Target, thiosulfate sulfurtransferase GlpE from Pseudomonadota: MGNYKRISVDEVQGIISDDTTVVDVRDPDSYSAGHLENSVLLSNENIHQFIDNTDKSKPVIVYCYRGNSSQDAATFLCDHGFLNVYSMDGGFEDWIANDYKSVVASS

Starting minibinder: MLTPEERERTAVTMKLLLIIMVDRLREVKVKTGGDRAAIRRTLERQWRRVERFYPDAPEAVEELKRKMRAEFRKL

Co-folded model of the target and the binder:
């Protein structure tokens, strides 16, 4: 049973804190071109380290391009011990459509 | 040859990679209005990246590619 919750970009804007992990599951080029501030890109290189090493008791917000695959990724994280997982509806497309702050990847 | 623990971690990784990579194909479909050649080029590029990053897991990579091909056919 998936334990994640769906939340809107407005709700994400309102709840992000130092204790919140924000995860970008898009491609590396999309992440470099623009992403939520302080988000972590999941990639071939870090996926297993992320699953093994992340504090699973803290809130995790997962987003993708449009909010569909992030629900599958959120289910996956719940299945692997993450206790408080959210999927951002509308994905990065809605985030920028609402003019919320995004940053380009530094290295 | 991977240890049993390494094989399990690889299998977990492949499940999440499938989700991510199929979504990239869907995004290309949206952005290009269904240009099948563009979607196929993205599929093939993703295959090459996975092969390069997981040289020690050929069976897992081939299974991922088979699943990606099945998803591509649905698009």
């Amino acid at each position: 049973m998936g334990n994640y919750k769906r939340i809107s970009v407005d709700e994400v804007q309102g709840i992000i804190s130092d204790d919140t992990t924000v995860v970008d599951v898009r491609d590396p080029d999309s992440y470099s071109a623009g992403h939520l501030e302080n988000s972590v890109l999941l990639s071939n290189e870090n996926i297993h380290q992320f699953i093994d090493n992340t504090d699973k008791s803290k809130p995790v917000i997962v987003y993708c391009y449009r909010g569909n695959s992030s629900q599958d990724a959120a289910t996956f994280l719940c299945d692997h011990g993450f206790l408080n997982v959210y999927s951002m509806d509308g994905g990065f497309e809605d985030w920028i459509a609402n003019d919320y702050k995004s940053v380009v990847a530094s290295s | 040859m991977l240890t049993p623990e390494e094989r399990e971690r690889t299998a977990v990784t492949m499940k999440l990679l499938l989700i991510i990579m199929v979504d990239r194909l869907r995004e290309v479909k949206v952005k290009t209005g269904g240009d099948r050649a563009a979607i196929r080029r993205t599929l093939e590029r993703q295959w090459r990246r996975v092969e390069r990053f997981y040289p020690d897991a050929p069976e897992a990579v081939e299974e991922l590619k088979r699943k990606m091909r099945a998803e591509f056919r649905k698009l």

Every structure and binding outcome below was computed, not measured in an experiment.

## Variant 1: Leu16Tyr

Leu16Tyr was modeled in the binder's first helix, and it appeared to impair binding severely. Leu16 had rested against the target's Ile47, Ala73 and Phe76, whereas the tyrosine variant could not be placed reliably. A rigid ring with a polar hydroxyl probably fitted this hydrophobic patch poorly.

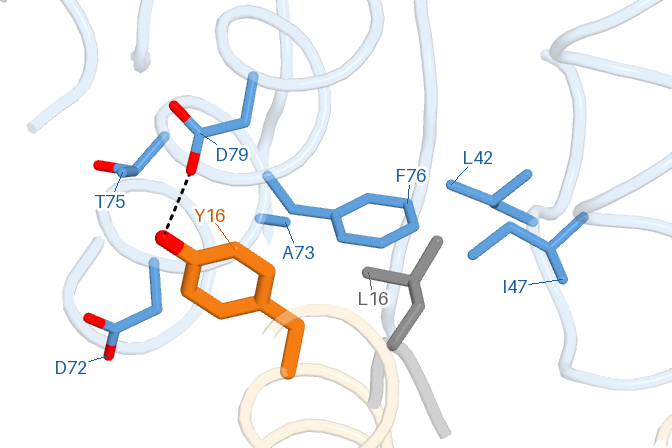
Leu16Tyr near target Ile47, Ala73 and Phe76, with the old side chain gray, the new one orange and target residues blue. In every panel, a dashed line is a polar contact in that particular model; a bond that most other predictions lack is treated as absent in the text.

## Variant 2: Glu27Ala

The Glu27Ala variant was predicted to bind far less avidly than the starting design. In the first helix, Glu27 had lain against target Tyr65 and formed a salt bridge with Arg66; alanine yielded no dependable complex. Losing those interactions apparently outweighed any relief of repulsion from the target's nearby Glu93.

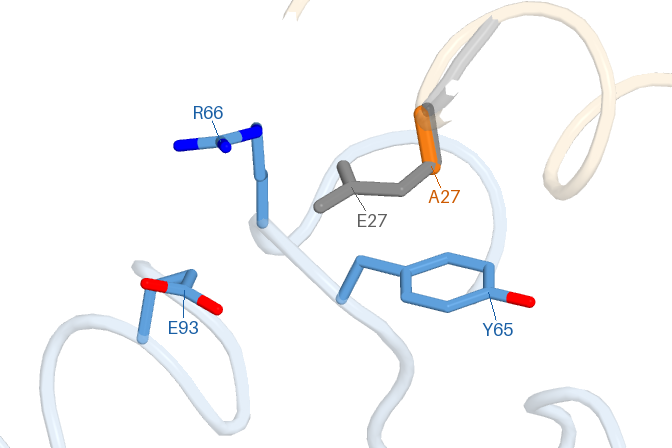
Glu27Ala laid onto the earlier design's pose, with target Tyr65, Arg66 and Glu93.

## Variant 3: Leu16Arg

With Leu16Arg in place, computed binding fell steeply. Leucine's packing against target Ile47, Ala73 and Phe76 gave way to an uncertain placement. Burying a charge among nonpolar side chains costs it its hydration, which may explain the drop.

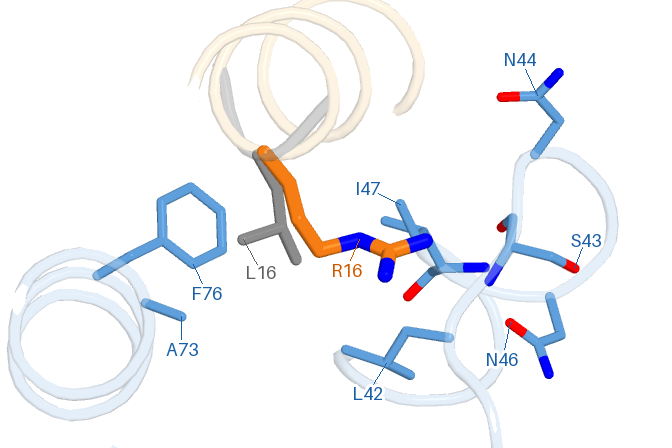
Leu16Arg overlaid on the earlier pose, near target Ile47, Ala73 and Phe76.

## Variant 4: Asp23Arg

Modeling Asp23Arg, in the first helix, suggested a large loss of binding. Asp23 had touched target Tyr65 and Ser69 and hydrogen-bonded to the serine. The arginine variant had no trustworthy pose, perhaps because a long, positive hydrogen-bond donor could not replace a short, negative acceptor.

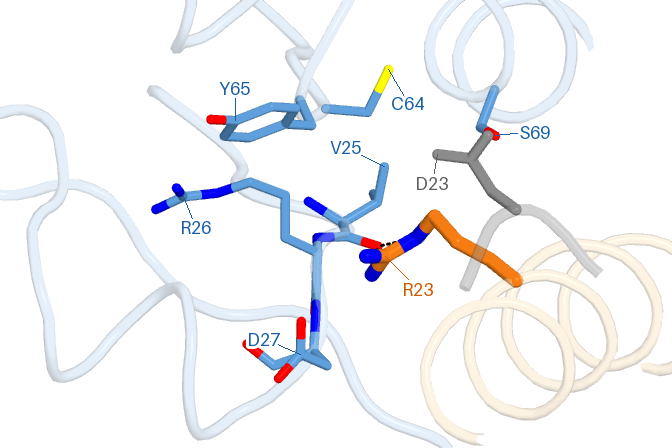
Asp23Arg beside target Cys64, Tyr65 and Ser69.

## Variant 5: Leu16Lys

The Leu16Lys variant was expected to bind much more weakly than the starting design. Its position on the target was unresolved. Although lysine has a hydrocarbon stem, its charged tip presumably made it a poor stand-in for leucine against target Ile47, Ala73 and Phe76.

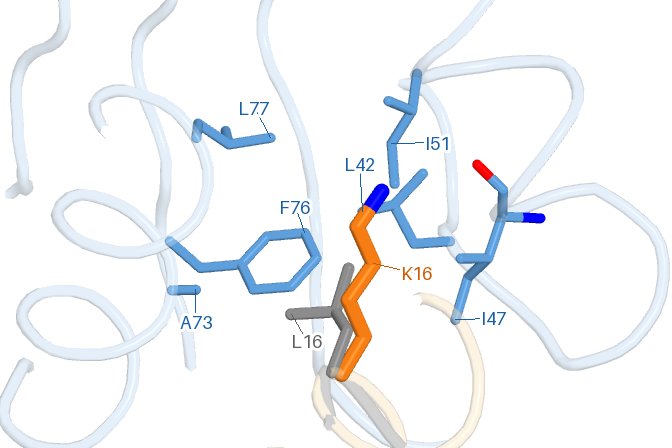
Leu16Lys superimposed on the earlier pose, among target Ile47, Ile51, Ala73 and Phe76.

## Variant 6: Ile19Leu

With Ile19Leu in the first helix, predicted binding fell. Ile19 had sat against target Ser69 and Asp72, and no reliable contacts could be assigned to leucine. The two side chains are isomers, so the position of the branch seemed to matter here.

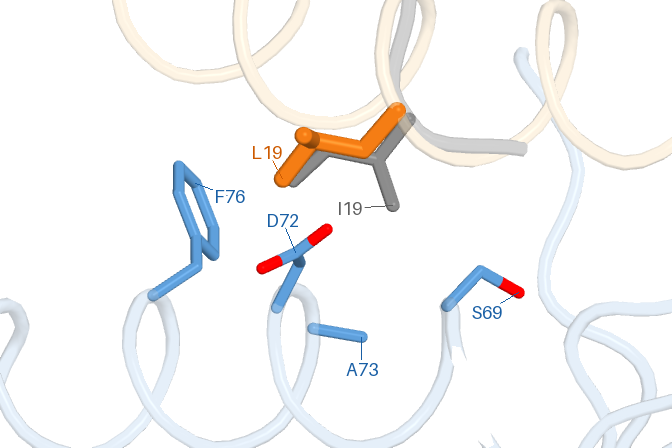
Ile19Leu with target Ser69, Asp72, Ala73 and Phe76.

## Variant 7: Val30Leu

Val30Leu, late in the first helix, appeared to leave modeled binding unaffected. Valine had only grazed target Arg66, while the longer leucine packed against it. The added contact brought no evident benefit, and Val30 was retained.

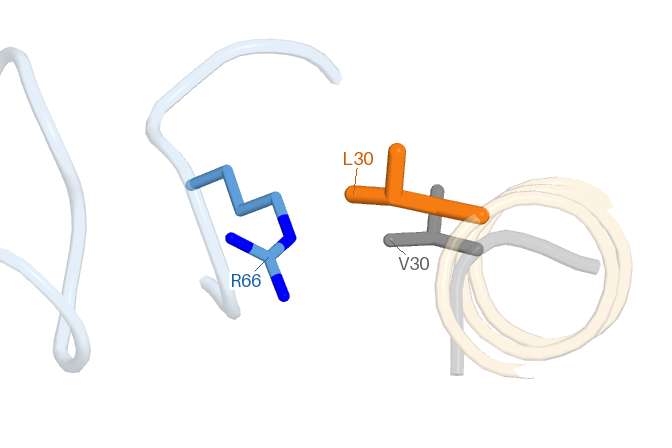
Val30Leu beside target Arg66.

## Variant 8: Arg40Lys

The Arg40Lys variant was predicted to bind about as well as the starting design. Neither side chain at this second-helix position touched the target consistently, and the charge was conserved. A salt bridge appeared elsewhere, between binder Arg49 and target Glu45, but the substitution was not kept.

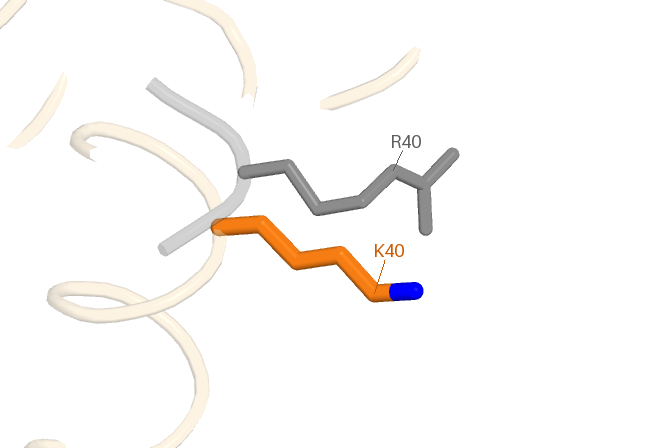
Arg40Lys, with no target residue close enough to be drawn.

## Variant 9: Leu16Ala

With Leu16Ala in place, predicted binding dropped sharply. No convincing complex emerged, and a methyl group was probably too small to span target Ile47, Ala73 and Phe76. Together with the tyrosine, arginine and lysine results, this suggested that the patch needed both leucine's size and its nonpolar character.

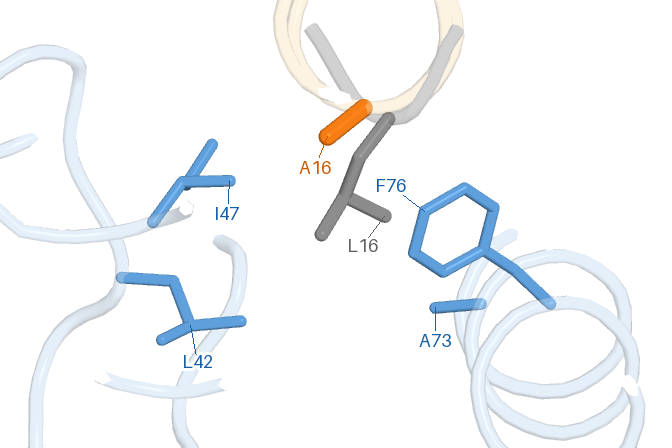
Leu16Ala laid onto the earlier pose, with target Leu42, Ile47, Ala73 and Phe76.

## Variant 10: Asp23Trp

Asp23Trp was modeled next and appeared to weaken binding greatly. It removed the carboxylate that had hydrogen-bonded to target Ser69 beside Tyr65, and the binder's placement became uncertain. As with arginine, a bulky side chain seemed unable to reproduce that compact polar contact.

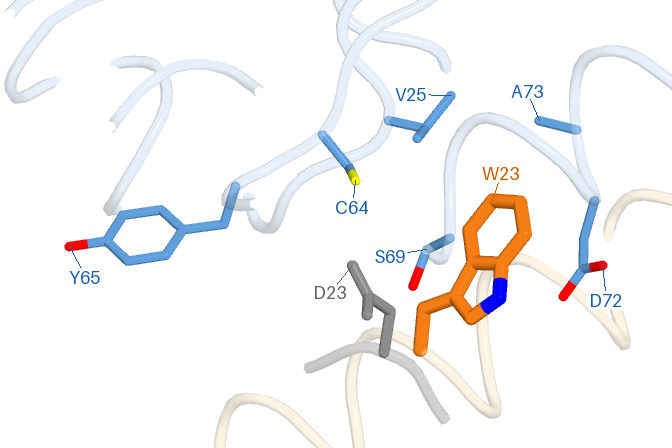
Asp23Trp near target Val25, Cys64, Tyr65 and Ser69.

## Variant 11: Ile20Trp

The Ile20Trp variant was expected to bind far less tightly than the starting design. Ile20, in the first helix, had leaned on target Val25, whereas tryptophan gave no reliable arrangement. Its indole may have needed more room than this small hydrophobic contact offered.

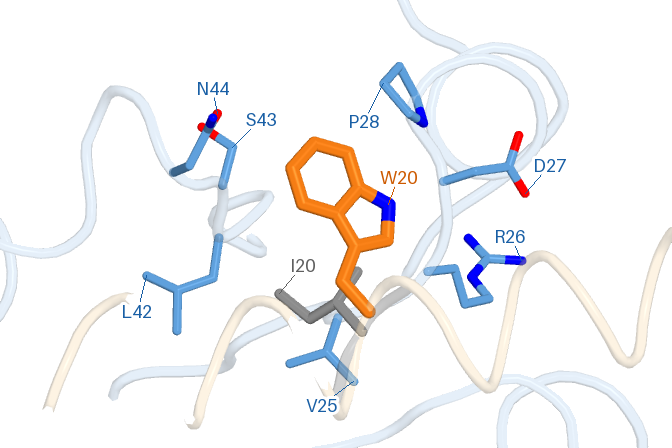
Ile20Trp among target Val25, Arg26, Leu42 and Ser43.

## Variant 12: Ile20Phe

With Ile20Phe in place, computed binding declined, though less than with tryptophan. Isoleucine's contact with target Val25 was again replaced by an ill-defined pose. Both results were consistent with crowding, the larger ring costing more.

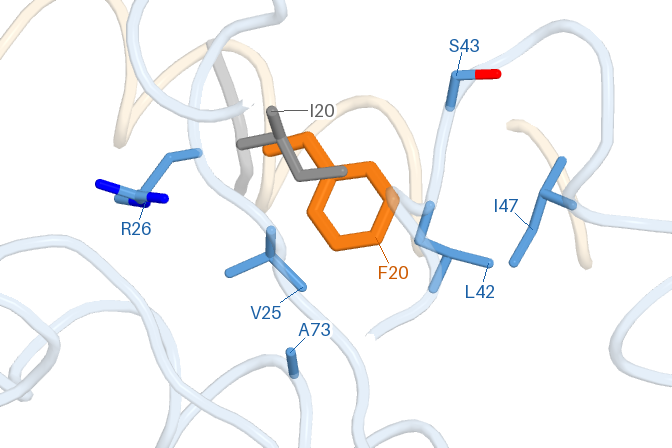
Ile20Phe near target Val25, Leu42, Ile47 and Ala73.

## Variant 13: Phe53Tyr

Modeling Phe53Tyr, in the second helix, indicated little change in binding. Tyrosine preserved the ring's contacts with target Asn44 and Glu45 and added a hydrogen bond to Glu45. That bond may only have replaced ones made with water. The starting sequence remained the best design so far.

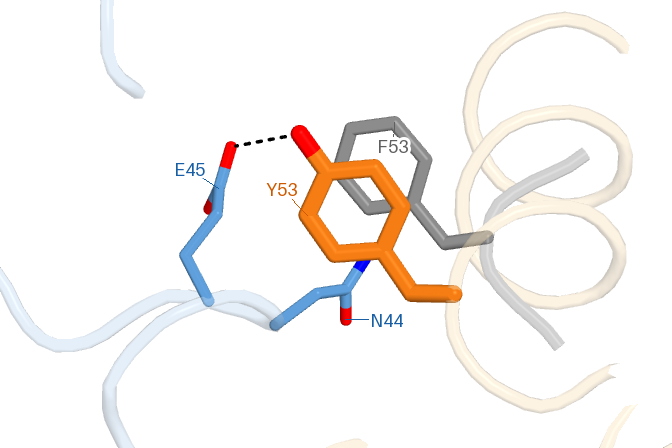
Phe53Tyr beside target Asn44 and Glu45.

## Variant 14: Lys31Glu

The Lys31Glu variant was predicted to bind far more avidly than the starting design, and it became the best design so far. Neither lysine nor glutamate at this site late in the first helix made a lasting target contact. Elsewhere, binder Leu16 gained packing with target Ser43, Ile19 with Ala73, and Asp23 with Cys64, while binder Phe53 lost its contact with target Glu45.

No direct contact at position 31 explained the gain. The charge reversal may have acted at longer range or helped the helix seat more closely.

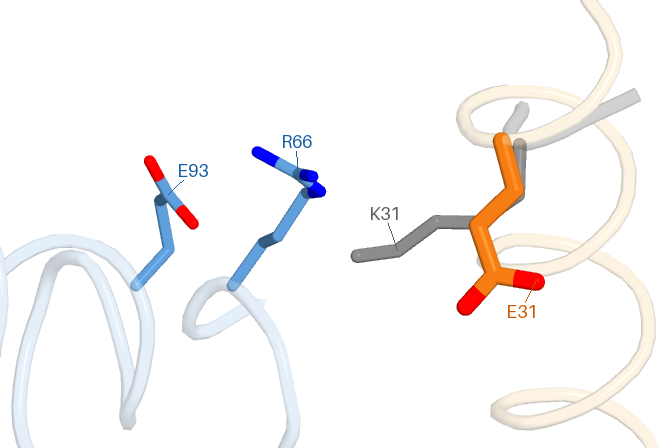
Lys31Glu with target Arg66 and Glu93.

## Variant 15: Phe53Met

With Phe53Met added to the Lys31Glu design, predicted binding rose. In this background phenylalanine only brushed target Asn44, and methionine did the same. Binder Ile19 picked up a contact with target Phe76, while binder Arg24 stopped packing against target Tyr65. The local contacts left the improvement unexplained, though a flexible side chain might have eased the overall fit. Both substitutions were carried forward.

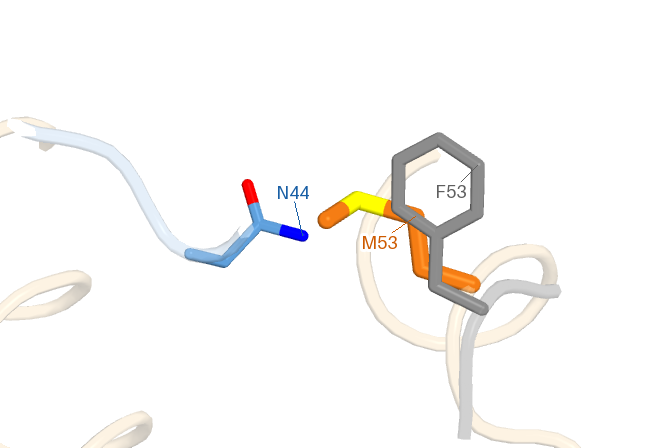
Phe53Met beside target Asn44.

## Variant 16: Thr13Glu

Thr13Glu was modeled in the first helix and appeared to enhance binding over the best design so far. Thr13 had contacted target Asn44 and hydrogen-bonded to His48. Glutamate kept both interactions and also packed against His48, so its longer reach and its carboxylate plausibly suited the histidine better. Thr13Glu joined Lys31Glu and Phe53Met.

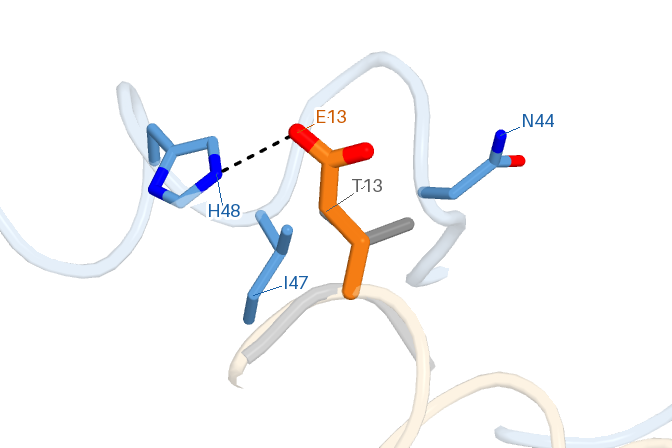
Thr13Glu with target Asn44, Ile47 and His48.

## Variant 17: Met53Gln

The Met53Gln variant was expected to bind about as well as the best design so far. Glutamine turned methionine's glancing contact with target Asn44 into a hydrogen bond. As with tyrosine here, a new polar bond brought no clear advantage, possibly because shedding water offset it. Met53 stayed.

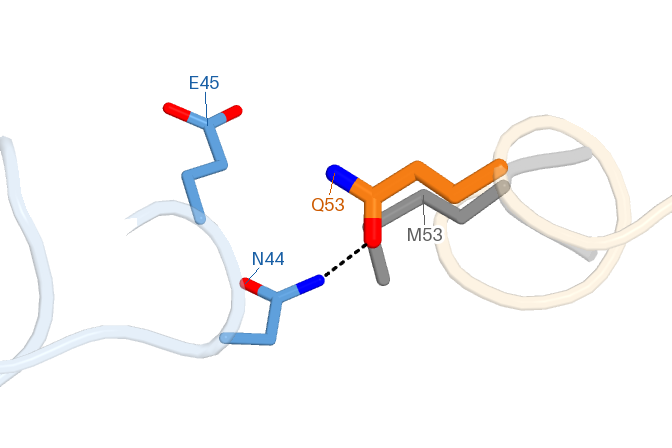
Met53Gln near target Asn44 and Glu45.

## Variant 18: Leu17Met

With Leu17Met in the first helix, computed binding stayed level with the best design so far. Both side chains rested against target Asn44, suggesting that either medium-sized nonpolar residue could serve. Leu17 was kept.

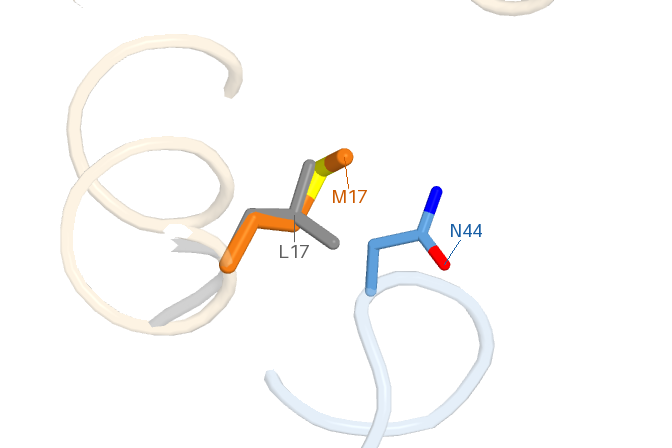
Leu17Met beside target Asn44.

## Final design

The best design overall was variant 16, which carried Thr13Glu, Lys31Glu and Phe53Met. It was predicted to bind far better than the starting design, and its interface was modeled with confidence.

Final sequence: MLTPEERERTAVEMKLLLIIMVDRLREVKVETGGDRAAIRRTLERQWRRVERMYPDAPEAVEELKRKMRAEFRKL

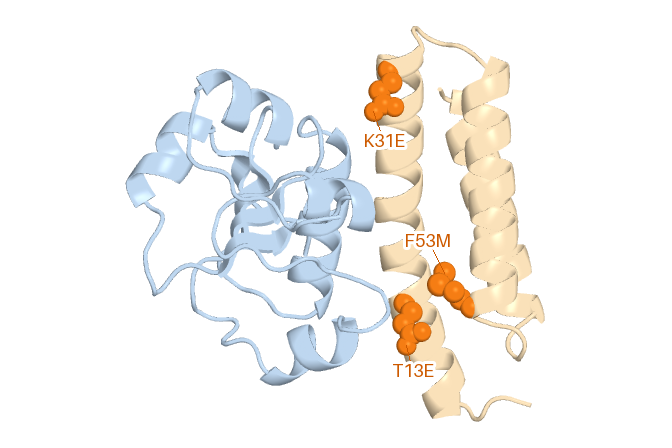
The whole final complex, with the target pale blue, the binder pale orange and side chains that differ from the start as orange spheres.

## What GlpE wanted from a binder

The predictions favored an interface carried mainly by the binder's first helix, with aliphatic side chains at its center. Leu16 met target Leu42, Ser43, Ile47 and Phe76; Ile19 met target Ser69, Asp72, Ala73 and Phe76; and Ile20 met target Val25. Binder Val12 and Lys15 also covered Phe76.

Polar contacts flanked this center. On one side, binder Arg9 and Glu13 engaged target His48, with glutamate preferred to threonine at 13. On the other, the short Asp23 hydrogen-bonded to target Ser69 and the Tyr65 backbone, and Glu27 paired with target Arg66. Binder Arg24, Arg26 and the loop residue Tyr54 added hydrogen bonds to target Tyr65, Ser69 and Asn44, respectively, although none was tested by substitution.

At the binder's margins, the predictions strongly favored glutamate over lysine at 31 and preferred methionine to phenylalanine at 53, where glutamine did about as well as methionine. Extra peripheral contacts alone offered little. The changes to avoid, on these predictions, were tyrosine, alanine or a positive charge at 16, leucine at 19, aromatic rings at 20, bulky replacements for Asp23, and trimming Glu27 to alanine.